# Stepwise changes to a minibinder against a Roadblock/LAMTOR2 domain-containing protein

The target was a Roadblock/LAMTOR2 domain-containing protein from Polyporaceae.

Target sequence: MLNLANLRTLLSRVLDPPTLHTVALFTPEGELVCCVSEPDKPKDLVRVIVGLSTEIWQETREQGAGRVDSQLGRLLVLPVEGQKKYDDDDPVFLLTLNSETSVPWDELEIKGRKLAEYLEKPAAQLTATSPTLTPPNCTPRGDRGAR

Starting binder sequence: SEEEKIIEEIQYLIYKLQNEDLSEEEFIQLSFRLTYLLSKFLDEDDAKEFQEQSNRYLSEGNFERFLKYLSIFFILIKYFFNEDN

Predicted complex (target, then binder):
Amino acid sequence: MLNLANLRTLLSRVLDPPTLHTVALFTPEGELVCCVSEPDKPKDLVRVIVGLSTEIWQETREQGAGRVDSQLGRLLVLPVEGQKKYDDDDPVFLLTLNSETSVPWDELEIKGRKLAEYLEKPAAQLTATSPTLTPPNCTPRGDRGAR
Amino acid sequence: SEEEKIIEEIQYLIYKLQNEDLSEEEFIQLSFRLTYLLSKFLDEDDAKEFQEQSNRYLSEGNFERFLKYLSIFFILIKYFFNEDN
Repeated sequence: MLNLANLRTLLSRVLDPPTLHTVALFTPEGELVCCVSEPDKPKDLVRVIVGLSTEIWQETREQGAGRVDSQLGRLLVLPVEGQKKYDDDDPVFLLTLNSETSVPWDELEIKGRKLAEYLEKPAAQLTATSPTLTPPNCTPRGDRGAR
Repeated sequence: SEEEKIIEEIQYLIYKLQNEDLSEEEFIQLSFRLTYLLSKFLDEDDAKEFQEQSNRYLSEGNFERFLKYLSIFFILIKYFFNEDN
């Protein structure tokens, strides 16, 4: 079966129904990569989570994590780092765990940090590949003309 | 396998989009093909979202972000495909 089923399985391991109900992986730019939710959660919930999480991250990036109790419940926002060349490099991904407030922060932190650590391996491949891909200079071939 | 052939075509398309001197029309045509092939690794809901965002980048002419976005999915697909092997 050809899909990201293994990524979904990995993310699903941190779920603890019914209270720890959503895990989302997305870019700091707000681009959803993968989300696993309990089936009773509305499909558009992930969009709200990602939007709020990018805002939380912008406010908490100096602390290295976002921790907020909100109308959506408890949100833990963690960076997934690639190969860092500089301390101020943006993370490759953000990872958000969304739970009810009854879930202790210690549990969220343990599960979230472990998952983020595992995801750093594919994230490192992305940063190693990105210099080869040269995204900042990738335009239609008429732009710079030199190549 | 069929998946391996698709992955090989994706690698070839990414190489062409990054390294060859393509007209804008050729770039967009190959980009639609690349988006289609990558979407085959996603379930129906994720594929719809991926295609919509990819097409948005292309329509805006944001080819730098387009290639980065698609490369994210390709690397994750390769990583987790190799994890099974």

All structures, and all judgments of whether a change strengthened, weakened or preserved binding, were computed rather than measured.

## The target's central strand and N-terminal region

Upon changing binder Gln18 to Tyr, Glu49 to Gln and Phe73 to Tyr, the complex was predicted to form less readily, and the starting design remained the parent sequence. The binder shifted, and Tyr18 lost Gln18's contact with target Leu133. Gln49 exchanged a salt bridge with target Arg47 for packing and a backbone hydrogen bond at target Leu32. Phe73 had rested on target Val33, whereas Tyr73 only grazed it and Leu32, perhaps because a hydroxyl suited this nonpolar patch poorly.

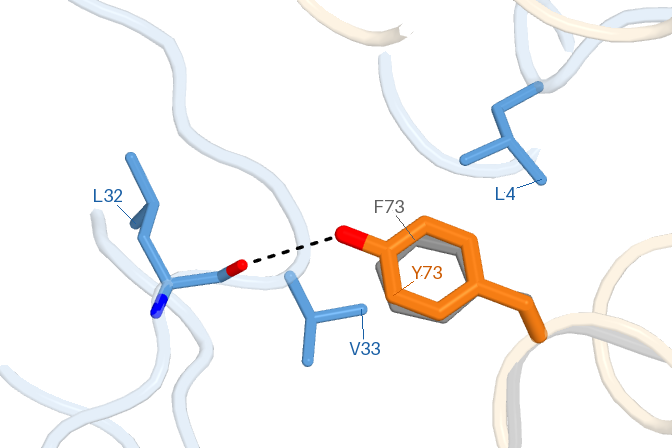
Phe73 to Tyr near target Leu4, Leu32 and Val33, with the old side chain gray, the new one orange and target residues blue. In every panel, a dashed line is a polar contact in that particular model; a bond that most other predictions lack is treated as absent in the text.

Changing Leu42 to Met, Asp43 to Thr and Gln53 to Thr appeared to leave the modelled binder better at binding, and this variant became the parent sequence. In the binder loop, Met42 kept the hydrophobic contact with target Leu4, while Thr43 gave up a salt bridge with target Arg8. Position 53 had no stable contact either way. The binder moved, and its Glu3, Phe41 and Phe81 left target Leu2. These losses did not explain the gain.

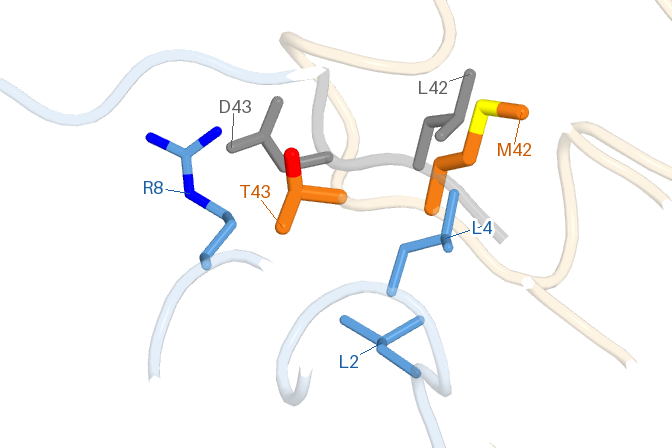
Leu42 to Met and Asp43 to Thr beside target Leu2, Leu4 and Arg8.

## The two ends of the target chain

The variant with Ile14 to Leu, Glu25 to Asp and Ile75 to Lys was predicted to bind better, and all three changes were retained. Only position 75, in binder helix 4, contacted the target. Isoleucine had packed against target Gln125 and Leu126; lysine lay along Leu126 and Thr129 and hydrogen-bonded to the Leu126 backbone. Its long stem and charged tip plausibly suited the end of this target helix. In the shifted complex, binder Glu52 gained a salt bridge with target Arg47, and binder Leu76 left target Pro122.

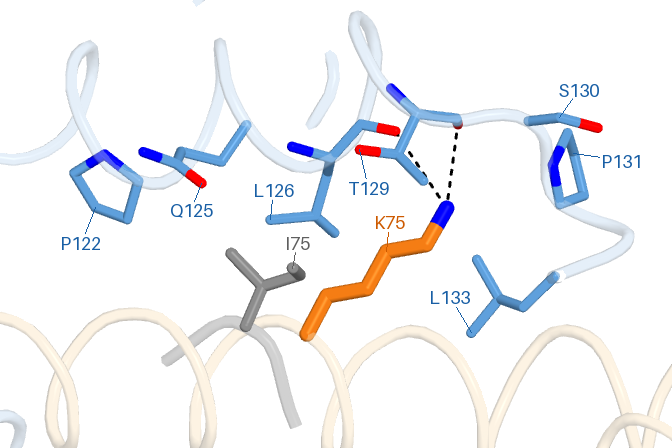
Ile75 to Lys near target Gln125, Leu126 and Thr129.

When Gln18 to Phe, Lys40 to Tyr and Phe80 to His were made, predicted binding was far poorer, and the parent sequence stood. Phe18 gained packing on target Leu133, but Tyr40 lost Lys40's contact with target Met1. Phe80 had covered target Asn6 and Leu7, whereas the smaller, more polar His80 met Leu2 instead. Other binder contacts with target Met1 and Asn3 disappeared as the binder moved, suggesting a loosened hold on the N-terminus.

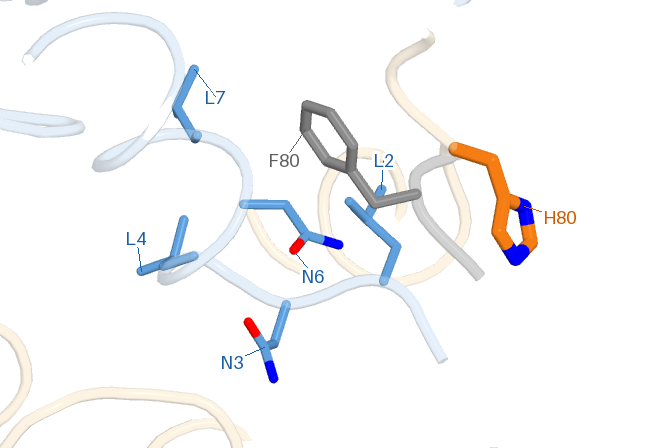
Phe80 to His among target Leu2, Asn3, Leu4, Asn6 and Leu7.

## The polar rim

With Asp46 to Met, Tyr57 to Pro and Tyr79 to Leu installed, the binder was expected to be far inferior, and the variant was discarded. No reliable complex emerged, so only the former contacts were informative. Asp46 had paired with target Arg8, Tyr57 had hydrogen-bonded to target Glu31, and Tyr79 had spanned target Lys121, Pro122 and Gln125. Proline may also have distorted binder helix 3.

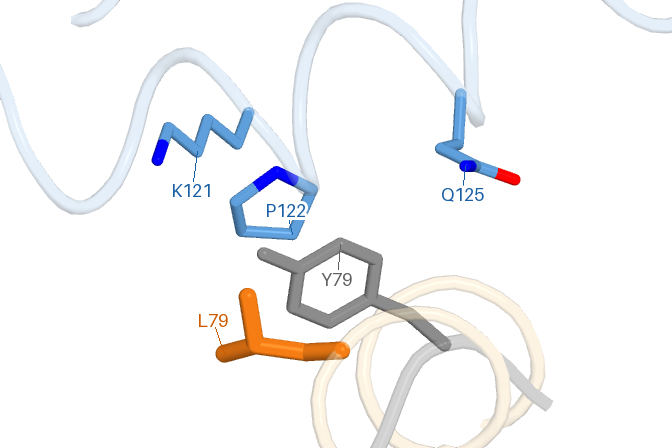
Tyr79 to Leu, overlaid on the parent complex, with target Lys121, Pro122 and Gln125.

Upon changing Glu49 to Asp, Glu52 to Tyr and Tyr69 to Phe, the complex was predicted to form more readily, giving a new parent sequence. Asp49 stayed on target Leu32, and Phe69 packed against target Glu31 as tyrosine had, suggesting that the hydroxyl was dispensable. However, positions 49 and 52 both lost salt bridges with target Arg47, and binder Ile77 lost a backbone hydrogen bond to target Asn3 as the binder shifted. The contacts left the improvement unexplained.

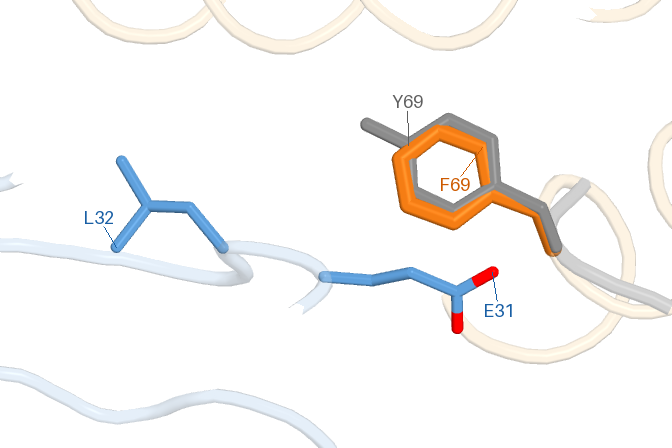
Tyr69 to Phe beside target Glu31 and Leu32.

## The hydrophobic center and its borders

In the model, Lys40 to Ile, Phe73 to Tyr and Leu76 to Val left the binder much worse at binding, and none was kept. The complex could not be placed with confidence. Lys40 had touched target Met1, Phe73 had covered target Leu4 and Val33, and Leu76 had lain against target Phe93 and Leu126. Valine, shorter and less favorable in a helix, may have underfilled that site.

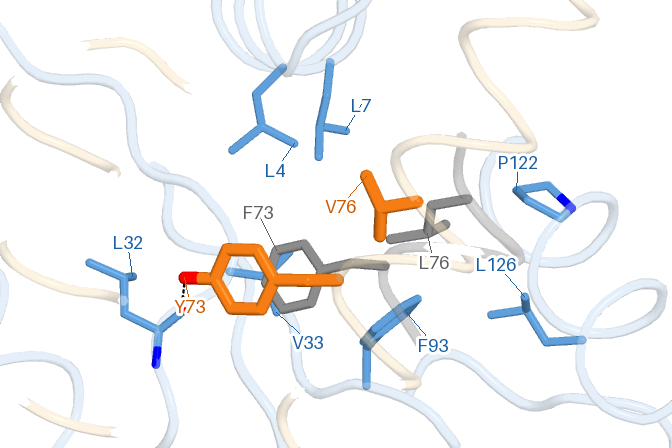
Leu76 to Val and Phe73 to Tyr near target Leu4, Val33, Phe93 and Leu126.

The variant combining Lys75 to Arg, Leu76 to Ala and Lys78 to Asp was computed to bind far worse and was dropped. It had no dependable binding position. Lys75 had rested on target Leu126, while Lys78 had only brushed target Thr132. Alanine removed most of the side chain facing target Phe93 and Leu126, probably a greater cost than exchanging one basic residue for another.

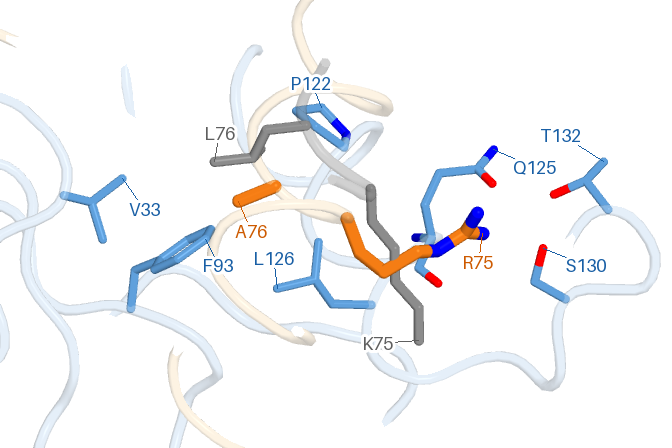
Lys75 to Arg and Leu76 to Ala, overlaid on the parent complex, near target Phe93, Gln125 and Leu126.

When Phe41 to Asn and Ile72 to Phe were made, binding was expected to be much poorer, so the parent sequence was unchanged. The model found no convincing arrangement. Phe41, in binder helix 2, had packed on target Met1 and Asn3 and formed backbone hydrogen bonds with Asn3 and Leu4; losing its ring may have unsettled that pairing. A ring at position 72 may have crowded target Phe93 and Leu126, where isoleucine had fitted.

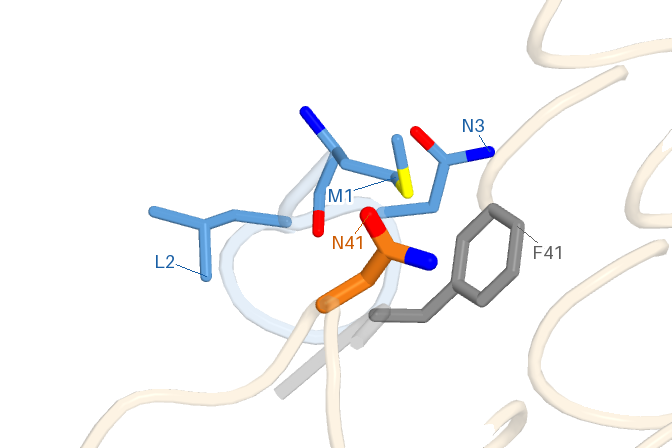
Phe41 to Asn, overlaid on the parent complex, with target Met1, Leu2 and Asn3.

With Leu17 to Pro, Asn19 to Asp and Leu76 to Pro installed, the predicted binder was far inferior and was set aside. Its placement was uncertain. Leu17 and Asn19 had made no lasting target contact, whereas Leu76 had engaged target Phe93 and Leu126. Proline lacks a backbone hydrogen-bond donor and could have disrupted both binder helices 1 and 4.

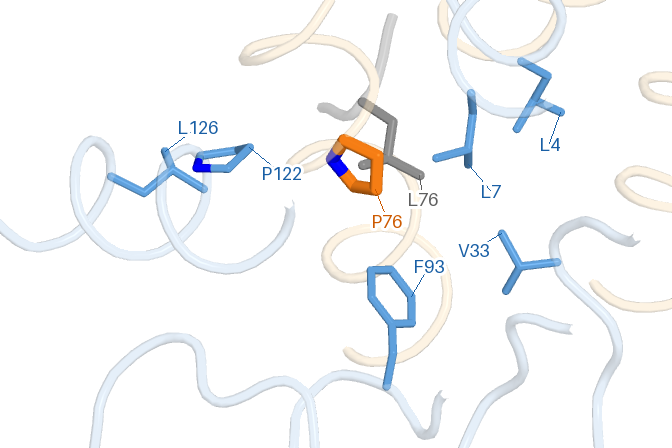
Leu76 to Pro near target Val33, Phe93, Pro122 and Leu126.

Upon changing Gln11 to Met, Asp21 to Gln and Leu76 to Lys, the complex was predicted to form much less readily, and the variant was rejected. Again no bound structure was trustworthy. Gln11 had touched target Thr132, and Asp21 had no stable partner. Lys76 would have brought a charge against target Phe93 and Leu126. Together, the replacements at position 76 suggested a need for leucine's size and nonpolar character, although none was tested alone.

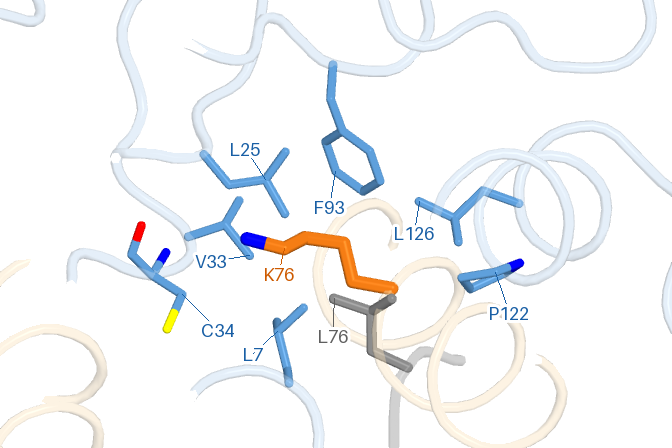
Leu76 to Lys, overlaid on the parent complex, near target Leu7, Val33, Phe93 and Leu126.

## The target's N-terminal helix

In the model, Glu3 to Gly, Leu22 to Ile and Met42 to Arg appeared to make binding far worse, and they were not retained. No credible complex was obtained. Glu3 had hydrogen-bonded to the backbone of target Met1, which glycine's absent side chain could not reproduce, while Leu22 had no persistent contact. Arg42 put a charge where leucine and methionine had both packed on target Leu4, a probable mismatch.

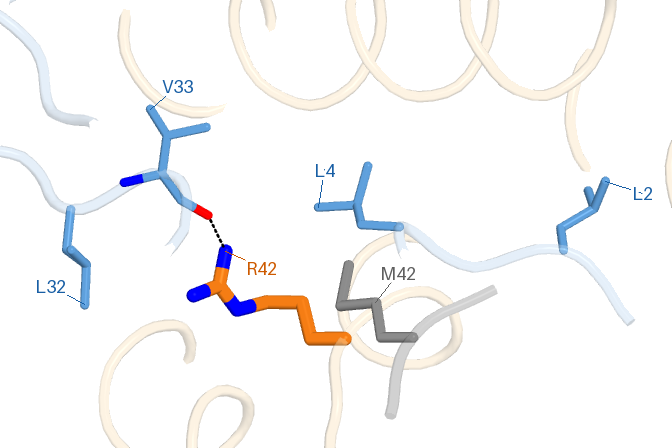
Met42 to Arg near target Leu2, Leu4, Leu32 and Val33.

The variant with Glu24 to Asn and Phe80 to Leu was predicted to bind much worse and was not pursued. Its position on the target was unresolved. Glu24 had made no steady contact, whereas Phe80 had spread across target Asn3, Asn6 and Leu7. Taken with the histidine variant, this suggested that position 80 needed a large, nonpolar ring.

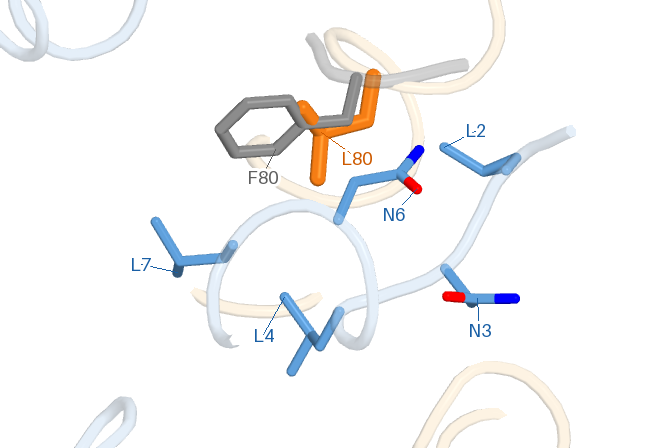
Phe80 to Leu among target Asn3, Leu4, Asn6 and Leu7.

When Gln11 to Arg and Asp46 to Gln were made, predicted binding improved, and both entered the parent sequence. Arg11 only skimmed target Thr132 and Thr134. Gln46, in binder helix 3, traded the salt bridge with target Arg8 for packing on target Leu4 and a hydrogen bond to its backbone. A long, neutral amide plausibly suited the start of this target helix. As the binder shifted, its Thr43 reached target Ala5 and Ile77 regained the bond to target Asn3, although Phe41, Phe73 and Phe81 lost some packing nearby.

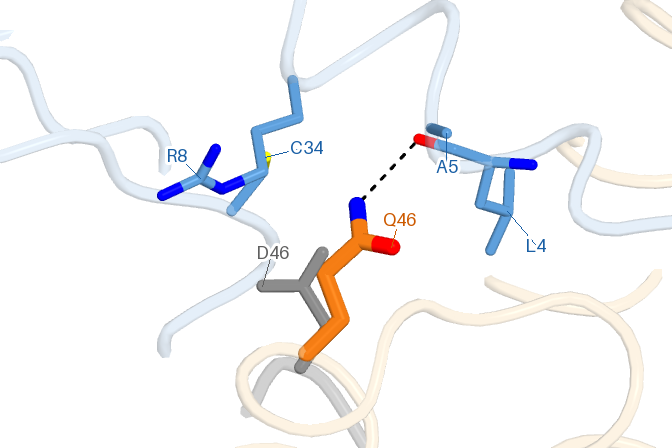
Asp46 to Gln beside target Leu4, Ala5 and Arg8.

## The periphery

With Lys16 to Arg and Ser71 to Met installed, the binder was predicted to be about equivalent, and the parent sequence was kept. Neither position contacted the target steadily before or after. Binder Phe41, Phe73 and Phe81 recovered packing on target Asn3 or Leu4 while Ile77 lost its hydrogen bond, apparently with little net effect.

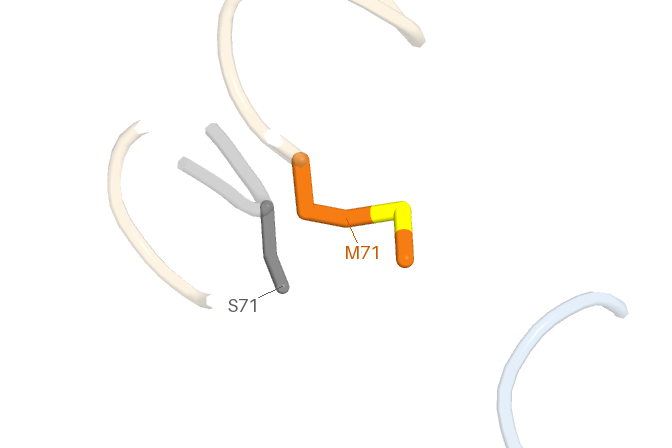
Ser71 to Met, with no target residue close enough to be drawn.

Upon changing Tyr52 to Lys, Arg65 to Glu and Tyr79 to Gln, the modelled complex formed far less readily, and the changes were discarded. No binding arrangement was reliable. Arg65 had formed salt bridges with target Glu29 and Glu31, which glutamate would be expected to repel. Lys52 could likewise have repelled target Arg47, which Tyr52 had come to rest against. Gln79 lacked the ring that had covered target Lys121, Pro122 and Gln125.

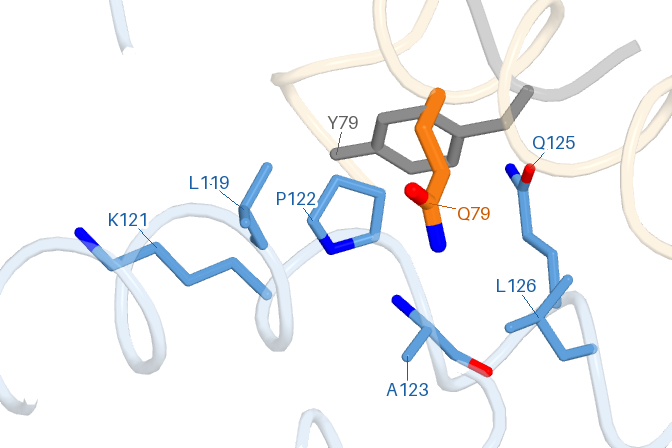
Tyr79 to Gln near target Lys121, Pro122 and Gln125.

## The overall interface

The best design carried Arg11, Leu14, Asp25, Met42, Thr43, Gln46, Asp49, Tyr52, Thr53, Phe69 and Lys75. It was predicted to bind far better than the starting design, with a confidently modelled interface.

Final binder sequence: SEEEKIIEEIRYLLYKLQNEDLSEDEFIQLSFRLTYLLSKFMTEDQAKDFQYTSNRYLSEGNFERFLKFLSIFFKLIKYFFNEDN

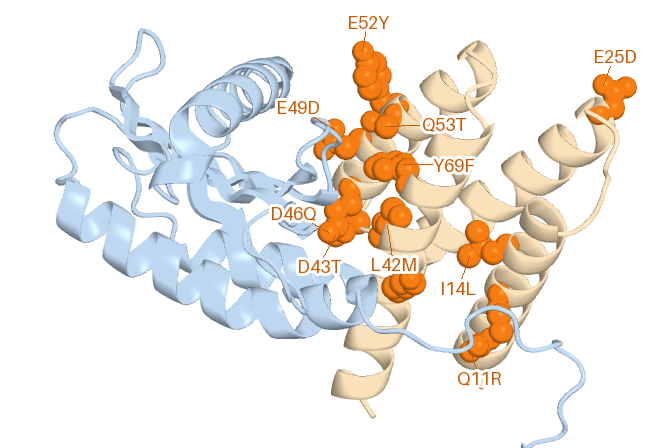
The final complex, with the target pale blue, the binder pale orange and side chains differing from the start as orange spheres.

Because changes came in groups, individual preferences remained inferences. The predictions favored a hydrophobic face on binder helix 4: Ile72 and Leu76 against target Phe93 and Leu126, Phe73 against Val33, and Phe80 against the N-terminal helix. At the target's N-terminus, they favored the backbone pairing of binder Phe41, a nonpolar side chain at 42 and a hydrogen-bonding amide at 46. Around the edge, they favored binder Arg65 facing target Glu29 and Glu31, aromatic rings at 57, 69 and 79, and lysine at 75. Salt bridges to target Arg8 and Arg47 appeared expendable. The predictions argued against helical prolines, an acid at binder position 65, and smaller or more polar residues in the hydrophobic contacts, particularly at 76 and 80.